# Antibody substitutions against HypA

The target was the hydrogenase maturation factor HypA from Sporolactobacillus: MHEMGLMEDAIQIVSEDAEKHGFRNIDSVTLIVGDLSNVLPDALQFAFEAIKRSGESPLLSAQTRLDLIRERGRAKCTVCEIEYEPTQYLAICPECGMPFGVLLSGETFKIESYEGS

The starting antibody Fv, numbered sequentially along each chain, was: VH: DVQLQESGPSLVKPSQTLSLTCSVTGDFTIDDSLSWIRKFPGNRLEYMGYVFFDGDTYYNPSLKSRISITRDTSKNQYYLDLNSVTTEDTATYYCANYLGSYWGQGTLVTVSA VL: DIVLTQSPATLSVTPGNSVSLSCRASQSVYSHLHWYQQKSHESPRLLIKYYWWRDSGIPSRFRGRGRGTRFRLSINSVETEDFGMYFCQQTLSLPYTFGGGTKLEIK

In silico complex, binder last:
Amino acid sequence: MHEMGLMEDAIQIVSEDAEKHGFRNIDSVTLIVGDLSNVLPDALQFAFEAIKRSGESPLLSAQTRLDLIRERGRAKCTVCEIEYEPTQYLAICPECGMPFGVLLSGETFKIESYEGS
Amino acid sequence: DVQLQESGPSLVKPSQTLSLTCSVTGDFTIDDSLSWIRKFPGNRLEYMGYVFFDGDTYYNPSLKSRISITRDTSKNQYYLDLNSVTTEDTATYYCANYLGSYWGQGTLVTVSA
Amino acid sequence: DIVLTQSPATLSVTPGNSVSLSCRASQSVYSHLHWYQQKSHESPRLLIKYYWWRDSGIPSRFRGRGRGTRFRLSINSVETEDFGMYFCQQTLSLPYTFGGGTKLEIK
Repeated sequence: MHEMGLMEDAIQIVSEDAEKHGFRNIDSVTLIVGDLSNVLPDALQFAFEAIKRSGESPLLSAQTRLDLIRERGRAKCTVCEIEYEPTQYLAICPECGMPFGVLLSGETFKIESYEGS
Repeated sequence: DVQLQESGPSLVKPSQTLSLTCSVTGDFTIDDSLSWIRKFPGNRLEYMGYVFFDGDTYYNPSLKSRISITRDTSKNQYYLDLNSVTTEDTATYYCANYLGSYWGQGTLVTVSA
Repeated sequence: DIVLTQSPATLSVTPGNSVSLSCRASQSVYSHLHWYQQKSHESPRLLIKYYWWRDSGIPSRFRGRGRGTRFRLSINSVETEDFGMYFCQQTLSLPYTFGGGTKLEIK
């Protein structure tokens, strides 16, 4: 599953950094998920639960939470110069109907922060 | 194309055990975890508990030791047992996948002498 | 238990107008807030998961916003099929809880 691999990678990065800083626990992980990132929030949450229950990540506990922050998708038509919320990666302009939109945001998937203790 | 359907008695006497089955059909892609939710007269929803894909269970403390949620993965069936019912357990009972995107039709269970 | 308070209890609207429904949590639920619709004689239908993500097949006129303790569900240009009950649910901590609901009805 695409989201399982993403979550495993994120947890590895966070865990390595937490160990370097002497944390015994990860209390929370916060991820930014863009509208056009091709990442499903429910699949991501399910992957997180599975990793917690596997026991393979000792800094995670049943109380560790995954929090998600939305990155809104935005595009600008290079012809009409309007800004709009694209419905898909090919940012078709709602005014002229042409695929001349340049994405301004919405493709992000990244670790925003984590909290250790 | 996932479908859930509750089945069981519509009338149960006080002090008896309420037993319901949730049958799952269709392509259950990732979510083998199932929840039971009930809706009381007056539109109040109560989350009863779940069984997760690894067999782990969670129960609403308000139901304490009265509730048991089990599964038979070979039959794609999930079971709710609620012991020692009273008239206050009269509700429409739903099964739903853990993520809440698929719900059964619901079954009204009346607890009456 | 985390208490979810929905307001208003009833919201009357003429089709074509837009509405916004409120859900307030007694403590932060971060992103773990979901929205359901339930019409008469139907099962609940998931609309929005994790405060903003529309479930598959949900029309774009439904939009969620907020985070933490204050959440809103917006319905742009209400259609006749939108009338019914709306519930918020938190899944941050057990027991998971639902709000008391908002009834959306025709004016």

Every complex was modeled, so structures and binding outcomes alike are predictions rather than measurements.

## Trial 1

We began with light-chain W52->L in CDR-L2, and predicted affinity went down. Tryptophan had covered target V33, P41, L68 and R70 and hydrogen-bonded to D35. Leucine held only R70, adding a backbone hydrogen bond, so the lost coverage probably mattered.

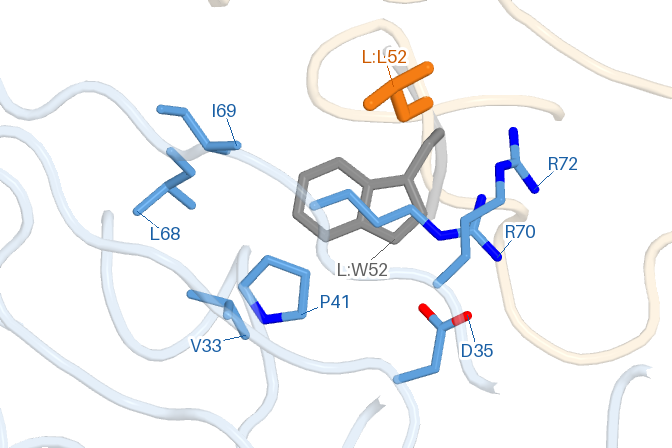
Light-chain W52->L near target V33, P41 and R70, with the old side chain gray, the new one orange and the target blue. Only one of the repeated predictions is pictured each time, with dashes for its possible hydrogen bonds; only those that persist from model to model count as bonds in the text.

## Trial 2

The light-chain variant K49->R/Y50->R was predicted to be strongly affinity-lowering. Framework K49 had formed a salt bridge with target D42, while CDR-L2 Y50 lay against P41, D42, Q45 and L68. The variant could not be placed reliably, leaving either arginine's role unknown.

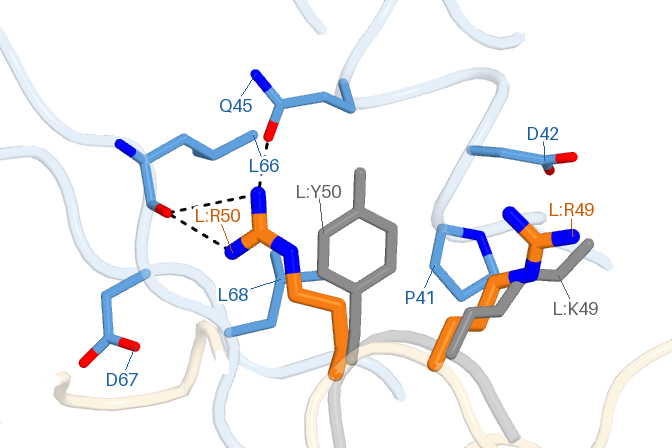
Light-chain K49->R/Y50->R beside target P41, D42, Q45 and L68.

## Trial 3

After heavy-chain F52->D/light-chain Y30->H, the modeled interface was plausibly far less stable. The CDR-H2 phenylalanine had rested on target E49 and R53, and the CDR-L1 tyrosine on R65 and D67. Aspartate might repel E49, but no dependable model emerged to show it.

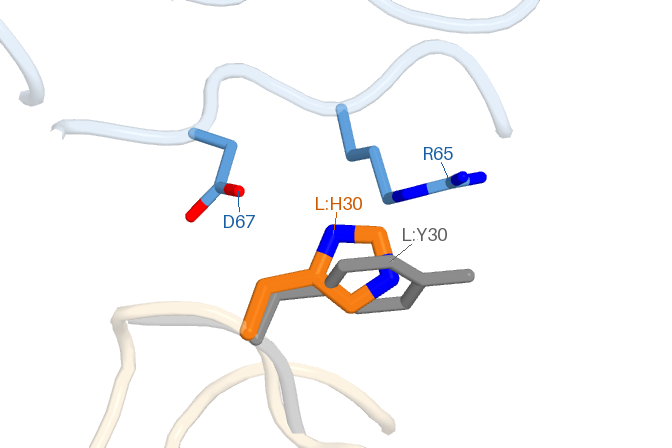
Light-chain Y30->H near target R65 and D67, overlaid on the parent's pose.

## Trial 4

Light-chain S31->N, compared with the parent, was predicted to reduce affinity sharply. This CDR-L1 serine had hydrogen-bonded to target D67 and the L68 backbone. The variant's placement was uncertain, but I suspect that even asparagine was too large for that spot.

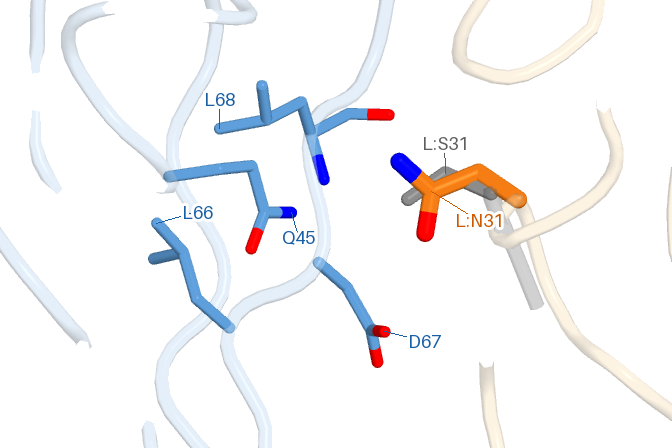
Light-chain S31->N beside target L66, D67 and L68.

## Trial 5

The prediction for heavy-chain L99->I/light-chain S31->K was a severe loss of affinity, again without a trustworthy structure. The CDR-H3 leucine had touched target D42. Lysine might have paired with target D67, but crowding at the serine's site would fit the previous trial. We could not separate the two effects.

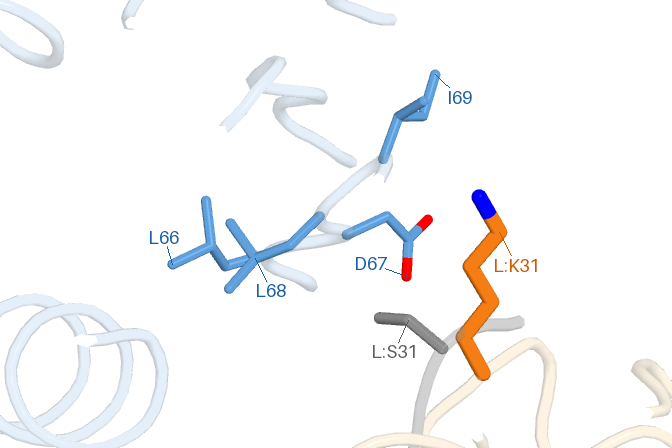
Light-chain S31->K beside target D67, L68 and I69.

## Trial 6

Light-chain Y51->F in CDR-L2 may have made the binder less potent than the parent, according to the prediction. The ring still leaned on target R70, but the hydrogen bond to its backbone disappeared. That suggested a useful hydroxyl, at least in this parent.

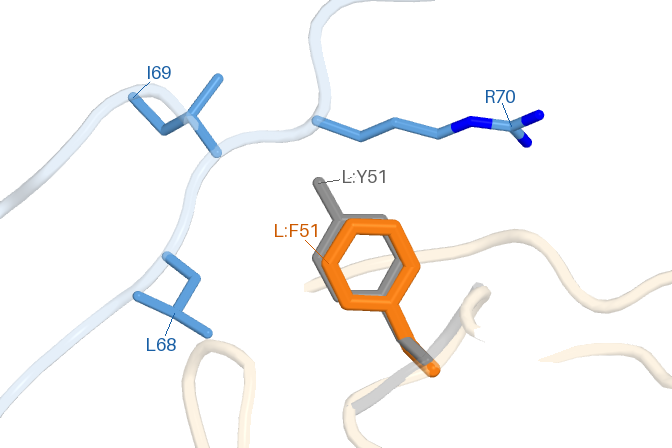
Light-chain Y51->F next to target I69 and R70.

## Trial 7

With heavy-chain Y50->S in CDR-H2, computed affinity fell. The tyrosine had only grazed target R53, yet without it heavy-chain F52 lost target E49 and R53, and heavy-chain F53 lost target F46. Perhaps its job was to support its neighbors.

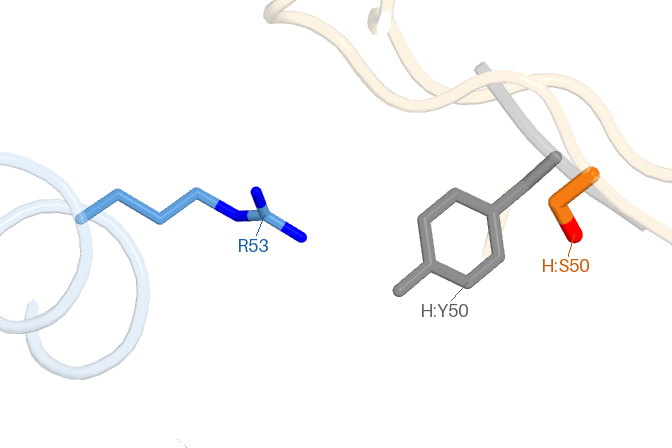
Heavy-chain Y50->S near target R53.

## Trial 8

The heavy-chain variant I30->L/Y58->E was predicted to be affinity-preserving, and we kept the parent. In CDR-H1, leucine gave up isoleucine's contact with target F46, but heavy-chain D31 picked it up, possibly compensating. Position 58, in CDR-H2, had no lasting target contact either way.

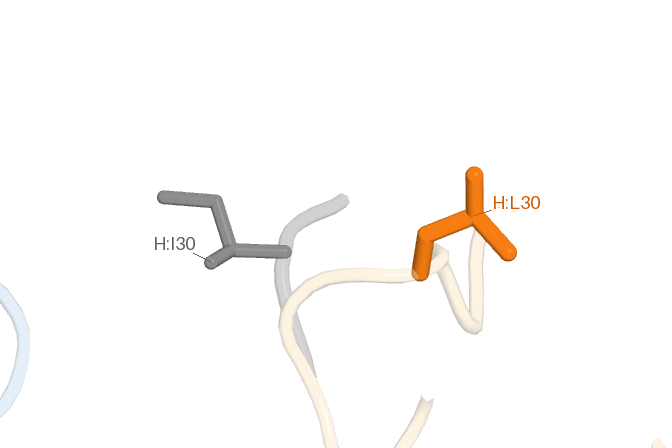
Heavy-chain I30->L, with the parent overlaid on the new pose and no target residue close enough to draw.

## Trial 9

After heavy-chain I30->Y/light-chain W52->E, the modeled interface was plausibly more stable, and this became the parent. Tyrosine reached beyond target F46 to M1 and A43. Glutamate traded tryptophan's broad coverage for salt bridges with target R70 and R72, while light-chain W53 took over target V33 and L68. Either substitution could have supplied the gain.

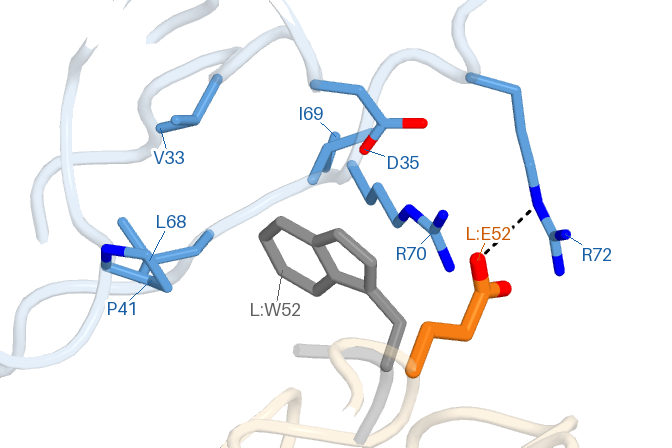
Light-chain W52->E near target D35, R70 and R72.

## Trial 10

Heavy-chain Y30->K/light-chain Y51->Q, relative to the new parent, was predicted to reduce affinity. Lysine let go of target M1, A43 and F46, and glutamine lost the hydrogen bond to the R70 backbone. Flexible polar side chains seemed poor replacements for these rings, though we could not divide the cost.

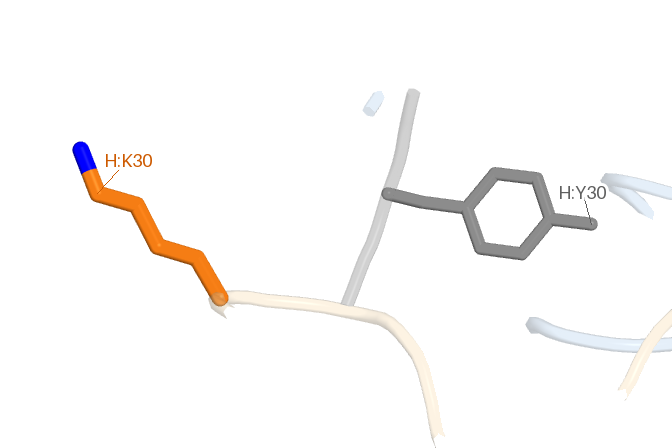
Heavy-chain Y30->K, with the parent overlaid on the new pose and no target residue within drawing range.

## Trial 11

Our computed verdict on light-chain H32->N/W53->F was affinity-neutral, so the parent stayed. In CDR-L1, asparagine lost histidine's hydrogen bond to the target L66 backbone. In CDR-L2, phenylalanine retained target V33, P41 and R70 but released L68. Light-chain Y50 and R67 then engaged target L68, which may have balanced the losses.

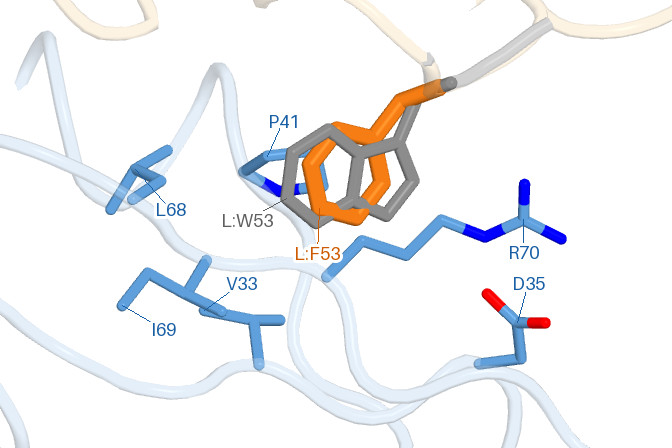
Light-chain W53->F among target V33, P41, L68 and R70.

## Trial 12

Heavy-chain F53->S/light-chain Y51->F was expected to leave the binder about as potent as the parent, and was not kept. Serine largely abandoned target F46 and A50, but heavy-chain Y98 and F52, respectively, filled in. The hydrogen bond to target R70 vanished again, and the contacts did not explain why that was tolerated this time.

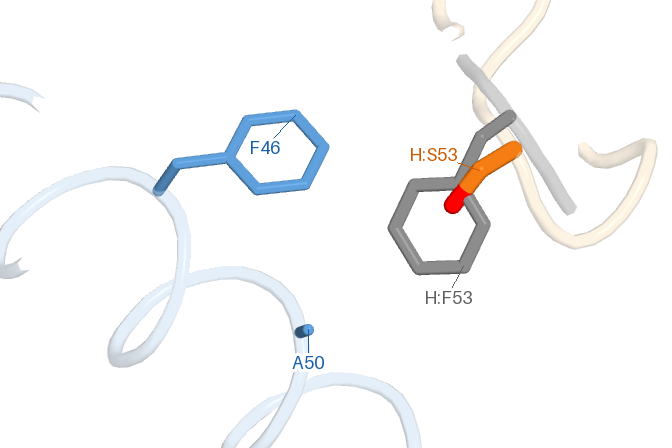
Heavy-chain F53->S facing target F46 and A50.

## Trial 13

With heavy-chain L99->F, predicted affinity went up, giving us a new parent. Leucine had reached only target D42, whereas phenylalanine also met Q45 and F46. The larger ring probably filled space along this helix, and as a lone substitution it could take the credit.

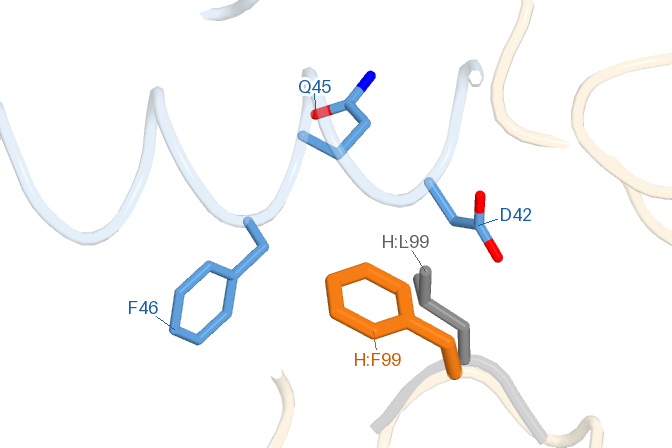
Heavy-chain L99->F against target D42, Q45 and F46.

## Trial 14

The light-chain variant E52->W/W53->Y was predicted to be affinity-enhancing, and we carried it forward. The restored tryptophan surrendered glutamate's salt bridge with target R72 but covered V33, P41, L68 and R70 again. Tyrosine at 53 settled on target L40 and P41. The two rings seemed to share this largely nonpolar patch well, though neither substitution was tested alone.

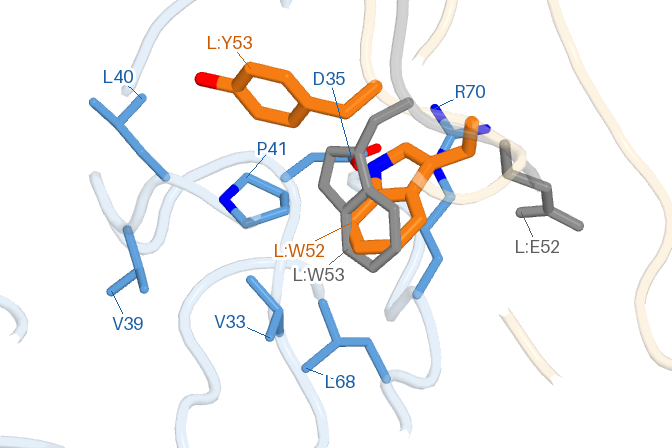
Light-chain E52->W/W53->Y over target V33, L40, P41, L68 and R70.

## Trial 15

Following heavy-chain Y30->R/F99->E, the modeled interface was plausibly much less stable. Arginine kept target F46 and replaced tyrosine's hydrogen bond to D42 with a salt bridge, but lost M1 and A43. Glutamate, perhaps repelled by target D42, made no persistent contact. One new charge pair apparently could not replace two rings.

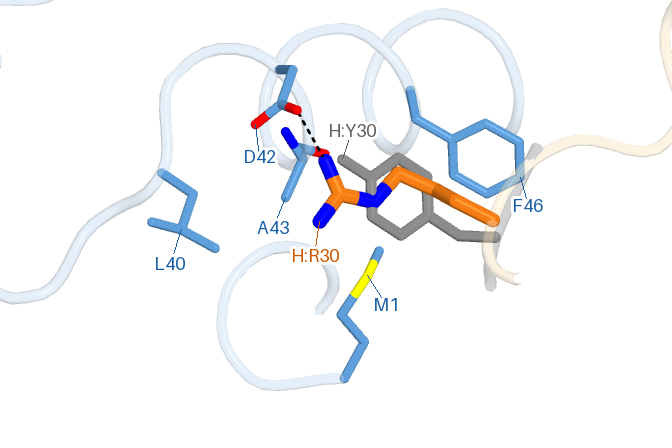
Heavy-chain Y30->R near target M1, D42, A43 and F46.

## Trial 16

Against the parent, heavy-chain Y30->Q/F52->Y was predicted to reduce affinity greatly. Glutamine lost tyrosine's hold on target M1, D42, A43 and F46. The new tyrosine at 52 kept target R53 but not E49, and heavy-chain F53 slipped off target A50 and R53. Either substitution may have loosened the grip on this helix.

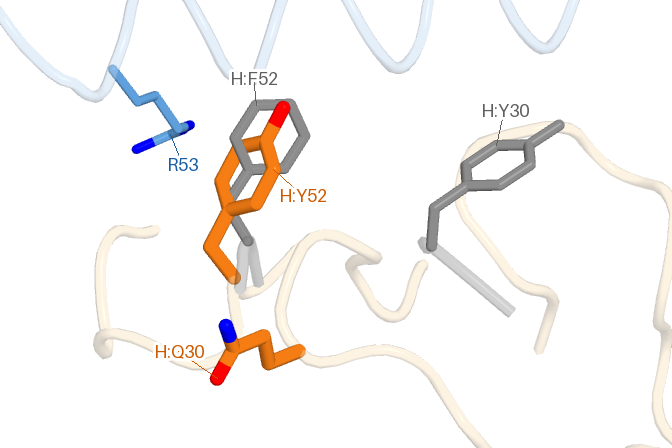
Heavy-chain Y30->Q/F52->Y near target R53, with the parent overlaid on the new pose.

## Trial 17

The prediction for heavy-chain Y50->H/light-chain S31->L was a steep drop in affinity. Histidine lost tyrosine's faint contact with target R53. Leucine merely brushed target D67, L68 and I69, without serine's hydrogen bonds, and light-chain Y50, Y51 and W52 each shed a contact. Bulk at position 31 may have pushed the light chain away, although both positions had proved sensitive on their own.

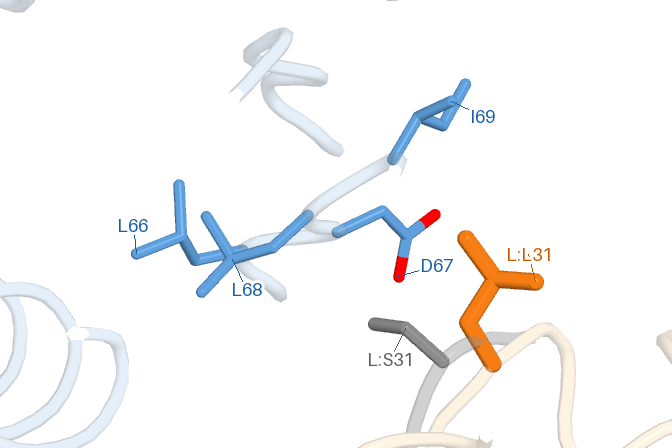
Light-chain S31->L beside target D67, L68 and I69.

## The resulting design

The best design came from trial 14. It differed from the start by heavy-chain I30->Y/L99->F and light-chain W53->Y, and was predicted to bind far better, with a confidently modeled interface.

Its sequence was: VH: DVQLQESGPSLVKPSQTLSLTCSVTGDFTYDDSLSWIRKFPGNRLEYMGYVFFDGDTYYNPSLKSRISITRDTSKNQYYLDLNSVTTEDTATYYCANYFGSYWGQGTLVTVSA VL: DIVLTQSPATLSVTPGNSVSLSCRASQSVYSHLHWYQQKSHESPRLLIKYYWYRDSGIPSRFRGRGRGTRFRLSINSVETEDFGMYFCQQTLSLPYTFGGGTKLEIK

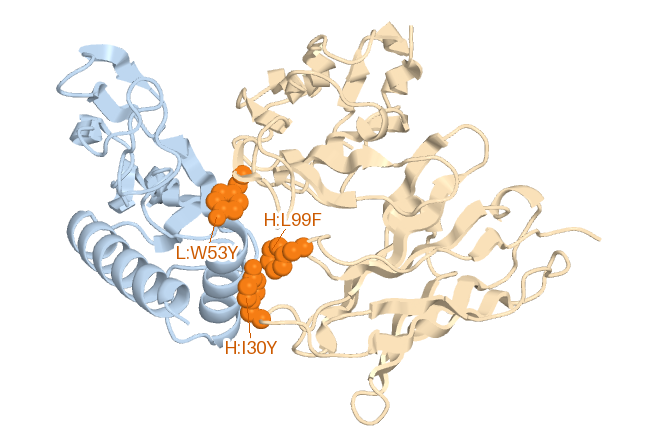
The final complex, with the target pale blue, the binder pale orange and side chains that differ from the start as orange spheres.

So what did HypA want? The predictions favored aromatic coverage of two patches. Heavy-chain Y30 and F99 covered the helix around target D42 and F46, with heavy-chain F52 and F53 continuing toward target R53. Light-chain Y50, W52 and Y53 covered the surface around target P41 and L68.

Between light-chain CDR-L1 and the target's D67–L68 strand, they favored a small hydrogen-bonding residue, as every larger replacement for light-chain S31 came with a large predicted loss. They also favored keeping tyrosine at heavy-chain 50 and, less consistently, at light-chain 51.

Salt bridges accompanied this packing: heavy-chain D54 and D56 with target R53, and light-chain K49, R63 and R67 with target D42, E85 and D67, respectively. None was tested alone. The predictions mostly argued against trading interface rings for charged or flexible side chains, especially at heavy-chain 30 and 99, though those substitutions came in pairs.